# Tuning a minibinder against an aminoglycoside phosphotransferase family protein

The target, an aminoglycoside phosphotransferase family protein: MCYICIIFSVFLLRQYGKCLAQIHKLSPTPGYEARSEFYELEQEEVELEFPRFQSVVRWLENNRPPFRREVFCHGDYNPDNVLLGGGEITGVLDWEYAGFGWCEFDVAWGLRYRGSPIEGTCERQAFWDGYHEVAPFDDQALAWCEALVNLHFACWRKERDPQGAELHLARAEAVMVQGRGE

The starting 70-residue minibinder: MKKLEDTDEIQRFFVDFLEYNGFEILEEIVEISEEDDKEIYTYYFEDSDGKRIALIIKGNKVGIFFNLFQ

Backbone model:
């Protein structure tokens, strides 16, 4: 399939956030189970002997949110998986990781582009505003899921893209500080 | 991350999901891709408000298309 290459403006990021919330408003099909990997530490991460990684792992273990609402998750939501037509999102692609889980996981996953965290304040606020036009999420649960997702990518990238791994690890650490308050 | 790989399982999963959410199948089209001889399944759905979507499945690749007017 040929995809339209997406140039992400603040306006488009608002639509991108809104689209995800519209997906999450749909009801999970009865009889399908949540996918545990959406919000679980992996064994490799738990066993990694780098102090910065272990600091994140311990924080995740100690701060797991008590939430139970499950939604239909895309599982790989990112700007390259949306299709544009006439300045609007007209489709969502690459659903092979789809399943039911916590909406905050999908949101955290979608706050990345081309293997890097989306860190710009205006960009994140646009995504946030778009999502909240349709549905809420829990800020504490989102922070937790962001730390988890960025730890996953830091671990996955550590040998093949150490600079990218550092960006993800730094994002996870930043979220831990913000999530605790000051 | 565990991905969906079986085409029949994918069809059942997404069709069940969309039907549970109030979309009814208007049409199912099956074609053979000239590129690799794989089947391409296209489902057109409509909900009670007349909103239409398309679900397109080739192997384990899935697209959902909407907002085709407005």
């Amino acid at each position: 399939m040929c995809y339209i290459c997406i140039i992400f403006s603040v306006f488009l990021l608002r639509q991108y956030g809104k689209c995800l919330a519209q997906i999450h408003k749909l009801s999970p099909t009865p009889g399908y189970e949540a996918r545990s990997e959406f919000y679980e530490l992996e064994q490799e991460e738990v066993e990694l002997e780098f102090p910065r990684f272990q600091s994140v792992v311990r924080w995740l273990e100690n701060n797991r949110p008590p939430f139970r609402r499950e939604v239909f998750c895309h599982g790989d939501y990112n700007p390259d998986n949306v299709l544009l037509g006439g300045g609007e999102i007209t489709g969502v692609l690459d659903w092979e990781y789809a399943g039911f889980g916590w909406c905050e996981f999908d949101v955290a996953w979608g706050l990345r582009y081309r293997g890097s965290p989306i860190e710009g304040t205006c960009e994140r606020q646009a995504f946030w505003d778009g999502y909240h036009e349709v549905a809420p999420f829990d800020d504490q649960a989102l922070a937790w899921c962001e730390a988890l997702v960025n730890l996953h990518f830091a671990c996955w990238r550590k040998e093949r893209d150490p600079q990218g791994a550092e960006l993800h690890l730094a994002r996870a650490e930043a979220v831990m500080v913000q999530g605790r308050g000051e | 991350m565990k991905k969906l790989e079986d085409t029949d399982e994918i069809q059942r999963f997404f069709v069940d999901f969309l039907e549970y959410n109030g979309f009814e199948i208007l049409e199912e089209i099956v074609e053979i891709s000239e590129e690799d001889d794989k089947e391409i399944y296209t489902y057109y759905f409509e909900d009670s408000d007349g909103k239409r979507i398309a679900l397109i499945i080739k192997g384990n690749k899935v697209g959902i298309f909407f907002n085709l007017f407005q």

The binder's N-terminal loop lies against target R35, F38, E96 and Y97. Its first helix covers an aromatic patch around target F72 and the loop from L26 to Y32. Its fourth strand and the following loop run along target I89 to W95, joined by backbone hydrogen bonds.

All structures and binding changes here are computed, and none has been checked by measurement. Each round edits the template, the best design so far, and swaps carry forward only if they improve on it.

## Round 1: N21L and F65M

In the binder's helix, N21 touches target L26 and S27 and hydrogen-bonds to the S27 backbone. On the strand, F65 rests against target L83 and L93. Together, the swaps are predicted to weaken binding greatly.

L21 keeps only target L26, and M65 only L83. Binder Y20 also slips off target S27 and P28. The missing hydrogen bond and thinner packing could both contribute.

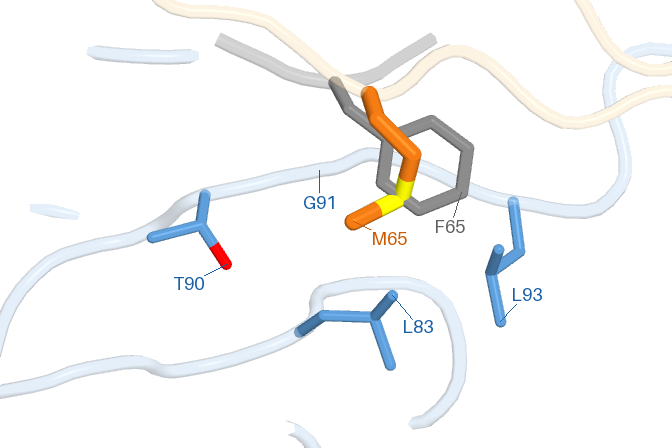
F65M, with the old side chain gray, the new one orange, and target L83, T90, G91 and L93 blue. In every panel, a dashed line is a polar contact in that particular model; a bond that most other predictions lack is treated as absent in the text.

## Round 2: F14Y and F66Q

The helix's F14 sits against target F72, W95 and A98, while F66, just past the strand, covers target I89 through V92. This variant is far less likely to bind, by the model.

Y14 holds target W95 and hydrogen-bonds to its backbone but leaves F72 and A98. Q66 retains only a backbone bond to target T90. Binder F69 finds target C19 and Q22, apparently too little to replace the lost aromatic packing.

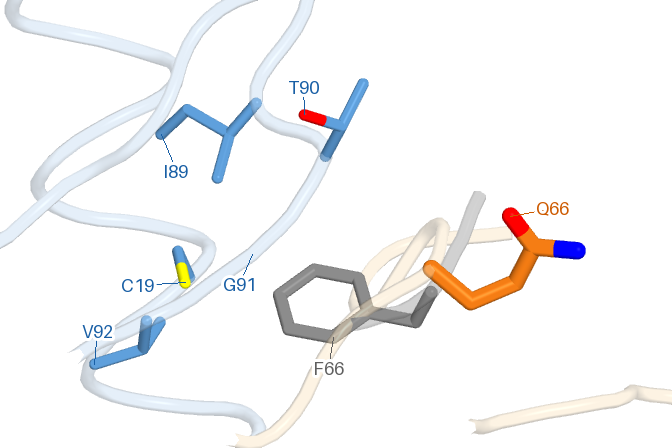
F66Q beside target C19 and I89 through V92.

## Round 3: L4G and I64L

L4, in the binder's opening loop, touches target E96 and pairs with its backbone. The strand's I64 pairs with target V92 and leans on W95. The prediction is weaker binding.

L64 preserves both interactions, whereas G4 has no lasting contact. Flexible glycine may loosen the loop, since binder M1 and K3 lose contacts too.

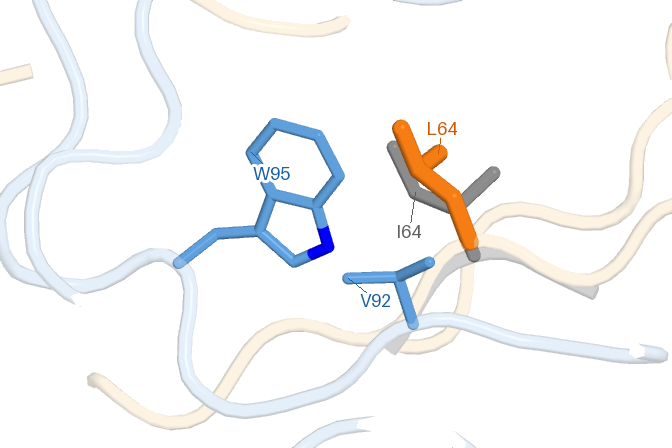
I64L beside target V92 and W95.

## Round 4: K3D and F13Y

Binder K3 lies against target E96 and Y97, and the helix's F13 nestles among target Y32, F72 and F100. By the model, the swaps make binding less likely.

D3 only grazes the target, and Y13 keeps Y32 alone. Repulsion from target E96 and a hydroxyl on a nonpolar patch are both plausible costs.

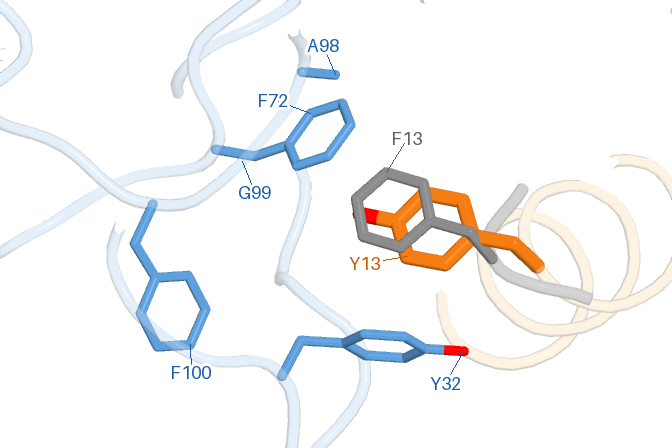
F13Y among target Y32, F72, A98, G99 and F100.

## Round 5: G63S

G63, on the binder's strand, just brushes target V92, L93 and W95. Serine leaves predicted binding about the same and is not kept.

S63 is similarly peripheral, and binder F65 loses target L93 at little apparent cost.

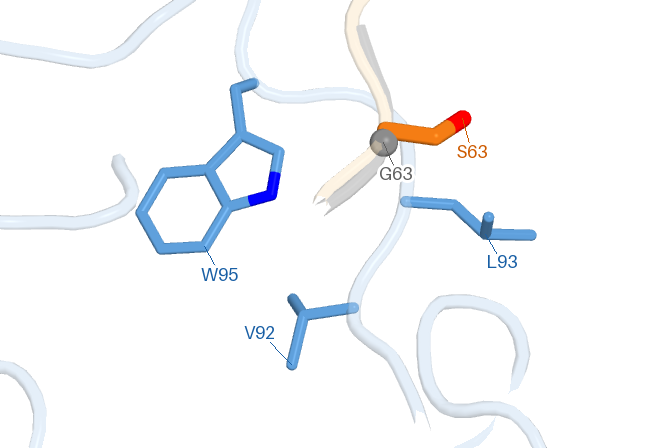
G63S near target V92, L93 and W95.

## Round 6: D16L

The helix's D16 hydrogen-bonds to target Y32. With leucine, the design is about as likely to bind, by the model, so the template stays.

L16 gives up the bond and merely skims target T29, suggesting that this polar contact is dispensable.

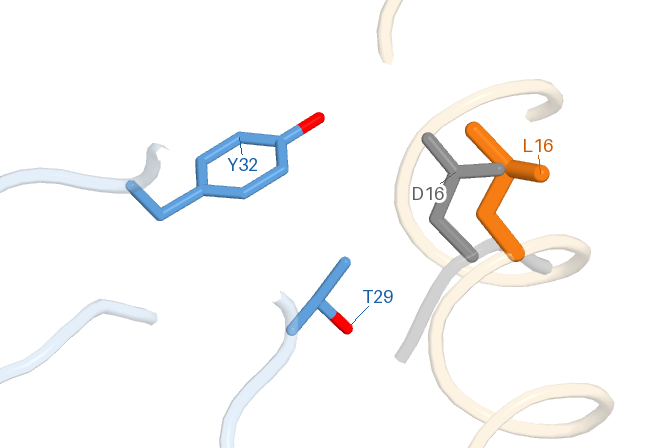
D16L near target T29 and Y32.

## Round 7: F13Q and N21F

Binder F13 contacts target Y32, F72 and F100, while N21 holds target L26 and S27. Binding is predicted to weaken sharply.

Q13 has no stable partner. F21 touches target L26, but its ring cannot hydrogen-bond to S27. The helix probably loses support at both positions.

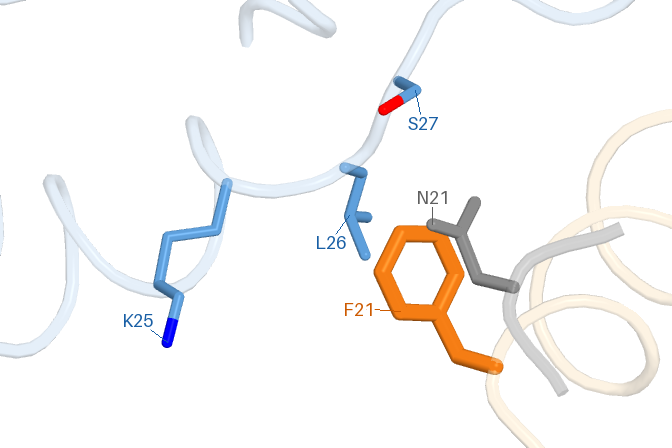
N21F beside target K25, L26 and S27.

## Round 8: L4E and F66Y

Binder L4 engages target E96, and F66 spans target I89 through V92. The edited design is less likely to bind, by the model.

E4 disengages, perhaps repelled by target E96, although the glycine variant suggests that losing leucine may be enough. Y66 keeps the backbone bond to target T90 but packs only against V92.

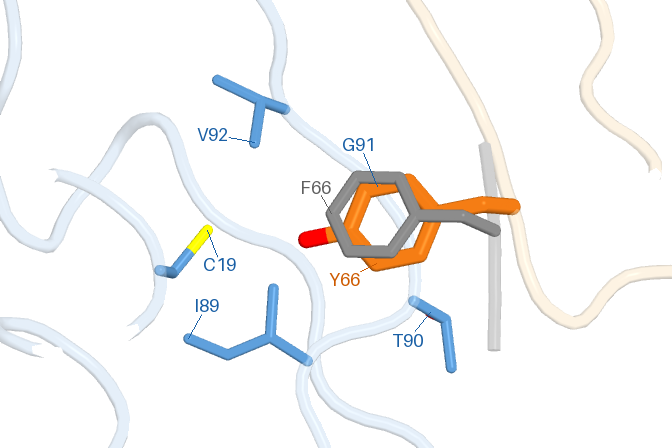
F66Y beside target C19 and I89 through V92.

## Round 9: M1R

At the binder's tip, M1 lies among target F38, Y97, F105 and W109. Arginine is predicted to strengthen binding, and M1R joins the template.

R1 still touches target Y97 and W109, adding a hydrogen bond to the G75 backbone and a salt bridge with D76. Arginine likely suits this spot because its long stem can lie against rings while its charged end reaches polar partners.

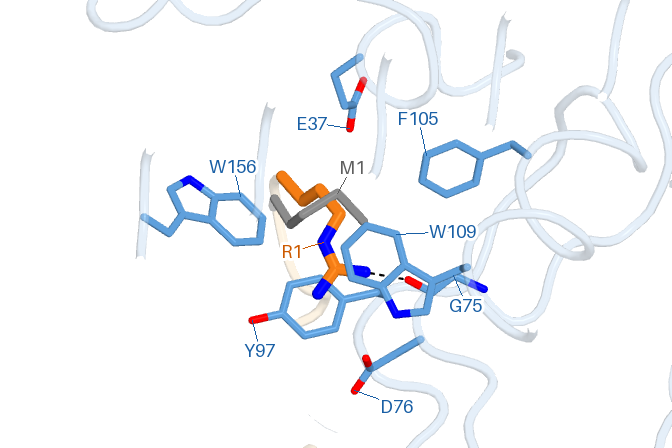
M1R among target E37, G75, D76, Y97, F105, W109 and W156.

## Round 10: N21E and F66Y

Binder N21 grips the target loop at L26 and S27, and F66 lies over target I89 through V92. These swaps leave the design much less likely to bind, by the model.

E21 keeps asparagine's contacts, and Y66 loses only target V92. Binder D16 and Y20 let go of target Y32 and P28, respectively. Such modest changes don't explain so large a drop, though placing a charge beside target L26 may be costly.

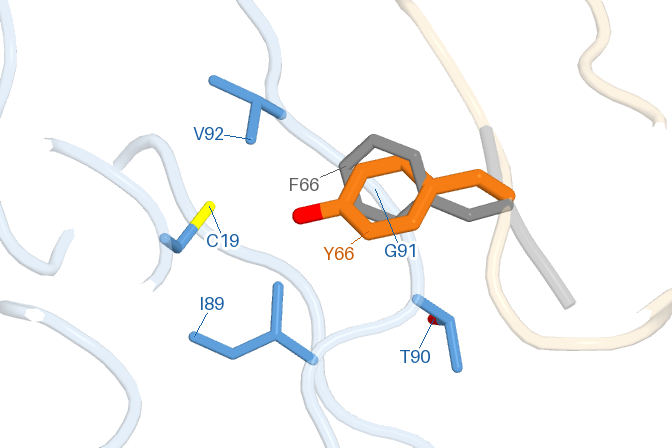
F66Y with target C19, I89, T90, G91 and V92.

## Round 11: F14V and F66Q

In this template, F14 meets target F72 and W95, and F66 still covers target I89 through V92. A large weakening of binding is predicted.

V14 makes no steady contact, presumably being too short, and Q66 again keeps just its backbone bond. As in round 2, both positions change together, so their shares of the loss are unknown.

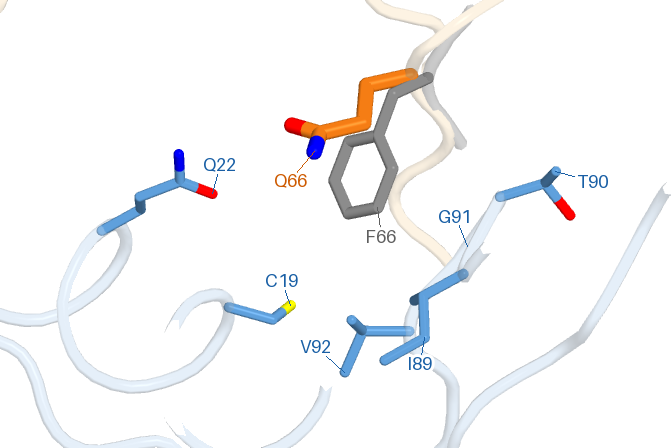
F66Q with target C19, Q22 and I89 through V92.

## Round 12: G63S

The swap at binder G63, which skirts target V92, L93 and W95, is now made alongside R1. Predicted binding is essentially unchanged, and glycine stays.

Serine again adds no firm contact, while binder F65 loses target L93. The position seems to tolerate a small side chain without profiting from it.

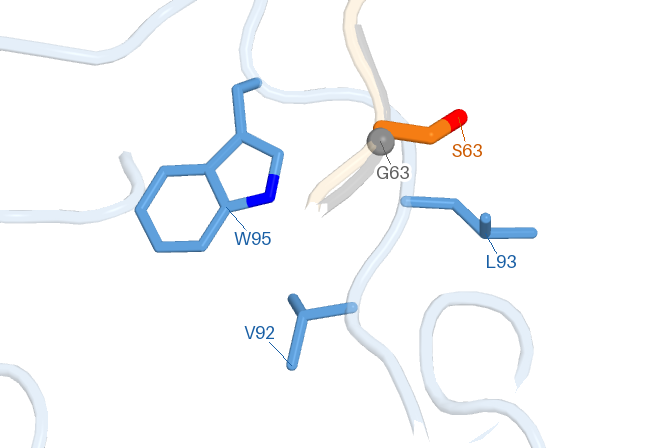
G63S alongside target V92, L93 and W95.

## Round 13: V62A and I64V

The strand's V62 and I64 both touch target W95 and pair with the backbones of D94 and V92, respectively. Trimming both is predicted to weaken binding.

All of those contacts survive, so they offer no clear explanation. Smaller side chains may simply cover target W95 less snugly.

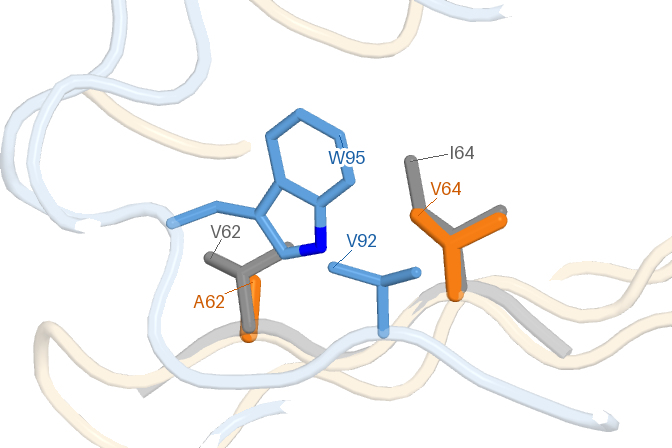
V62A and I64V beside target V92 and W95.

## Round 14: Y20L

The helix's Y20 stretches across target S27, P28, T29 and P30. By the model, the leucine version is less likely to bind.

L20 reaches only target S27, and binder F14 and D16 also shed contacts. A broad ring probably fits this proline-containing loop better than a shorter, branched chain.

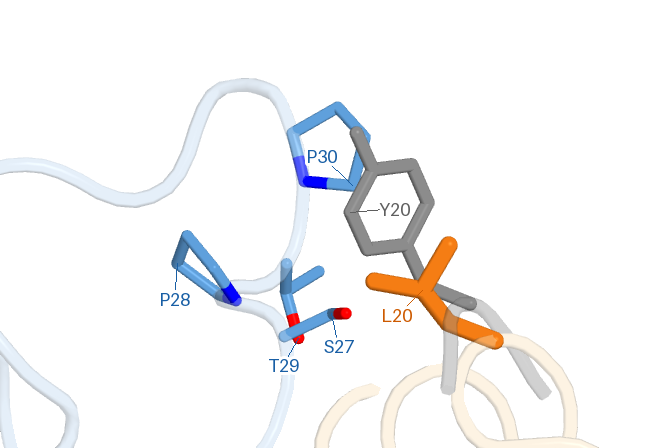
Y20L against target S27 through P30.

## Round 15: F13Y and F14L

Binder F13 touches target Y32, F72 and F100, and its neighbor F14 touches target F72 and W95. The pair of swaps is predicted to weaken binding substantially.

Y13 loses target F100 but gains a backbone hydrogen bond to Y32, while L14 keeps its partners. Binder K61 loses its salt bridge to target E96. The aromatic patch may demand a close match in shape.

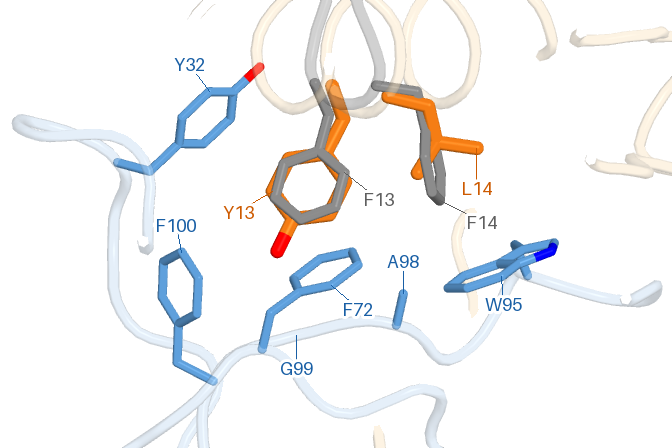
F13Y and F14L among target Y32, F72, W95, A98, G99 and F100.

## Round 16: I10T and F17T

In the helix, I10 has no lasting target contact, and F17 presses on target L26 and F72. The double swap is more likely to bind, by the model, and both threonines enter the template.

T10 stays out of the interface. T17 keeps target F72 and hydrogen-bonds to T29. Binder R12 gains a backbone hydrogen bond to target Y32, and F13 and F14 reach target A98, though Y20 leaves target S27. A smaller residue at 17 may let the helix settle closer, but neither swap is tested alone.

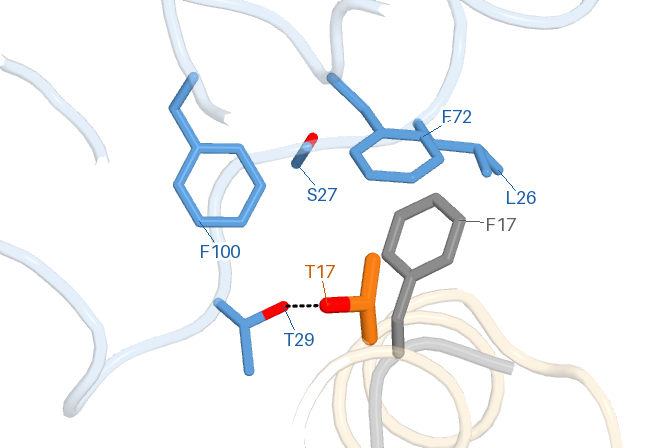
F17T among target L26, S27, T29, F72 and F100.

## The resulting design: M1R, I10T and F17T

The best design overall: RKKLEDTDETQRFFVDTLEYNGFEILEEIVEISEEDDKEIYTYYFEDSDGKRIALIIKGNKVGIFFNLFQ

It is more likely to bind than the start, by the model, and its interface is predicted with confidence. In this structure, R1 keeps its bond to target G75 and pairs with the F38 backbone. The D76 salt bridge is absent, making it a less certain part of the explanation.

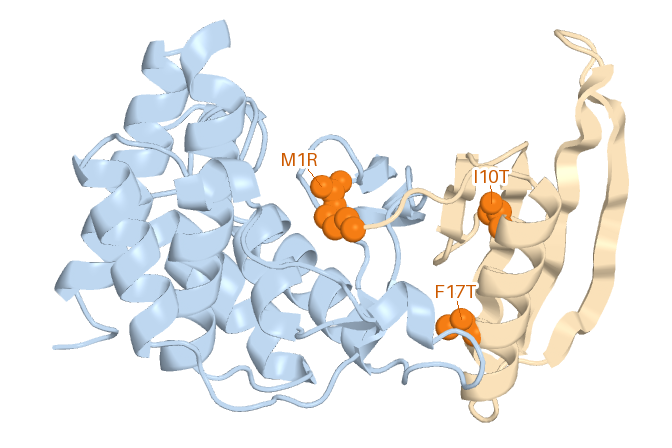
The final complex, with the target pale blue, the binder pale orange, and the side chains from M1R, I10T and F17T as orange spheres.

## What this target wants

In the binder's opening loop, the predictions favor arginine at position 1, combining aromatic contact with hydrogen bonding. They also favor keeping K3 and L4 beside target E96, since variants with an acid at either position, or glycine at 4, fare worse.

On the helix, they favor phenylalanines at 13 and 14 for the patch around target F72, tyrosine at 20 along the target loop, and a neutral hydrogen-bonding asparagine at 21. Threonines at 10 and 17 are favored as a pair, while position 16 accepts leucine without gain.

Along the strand and just beyond it, they favor backbone pairing supported by full-sized nonpolar side chains: V62 and I64 over target W95, then F65 and F66. Position 63 takes glycine or serine. The changes to avoid are shrinking the strand's nonpolar residues, and removing rings or adding polarity at 13, 14 and 66, though that evidence comes from paired swaps and leaves each position's weight uncertain.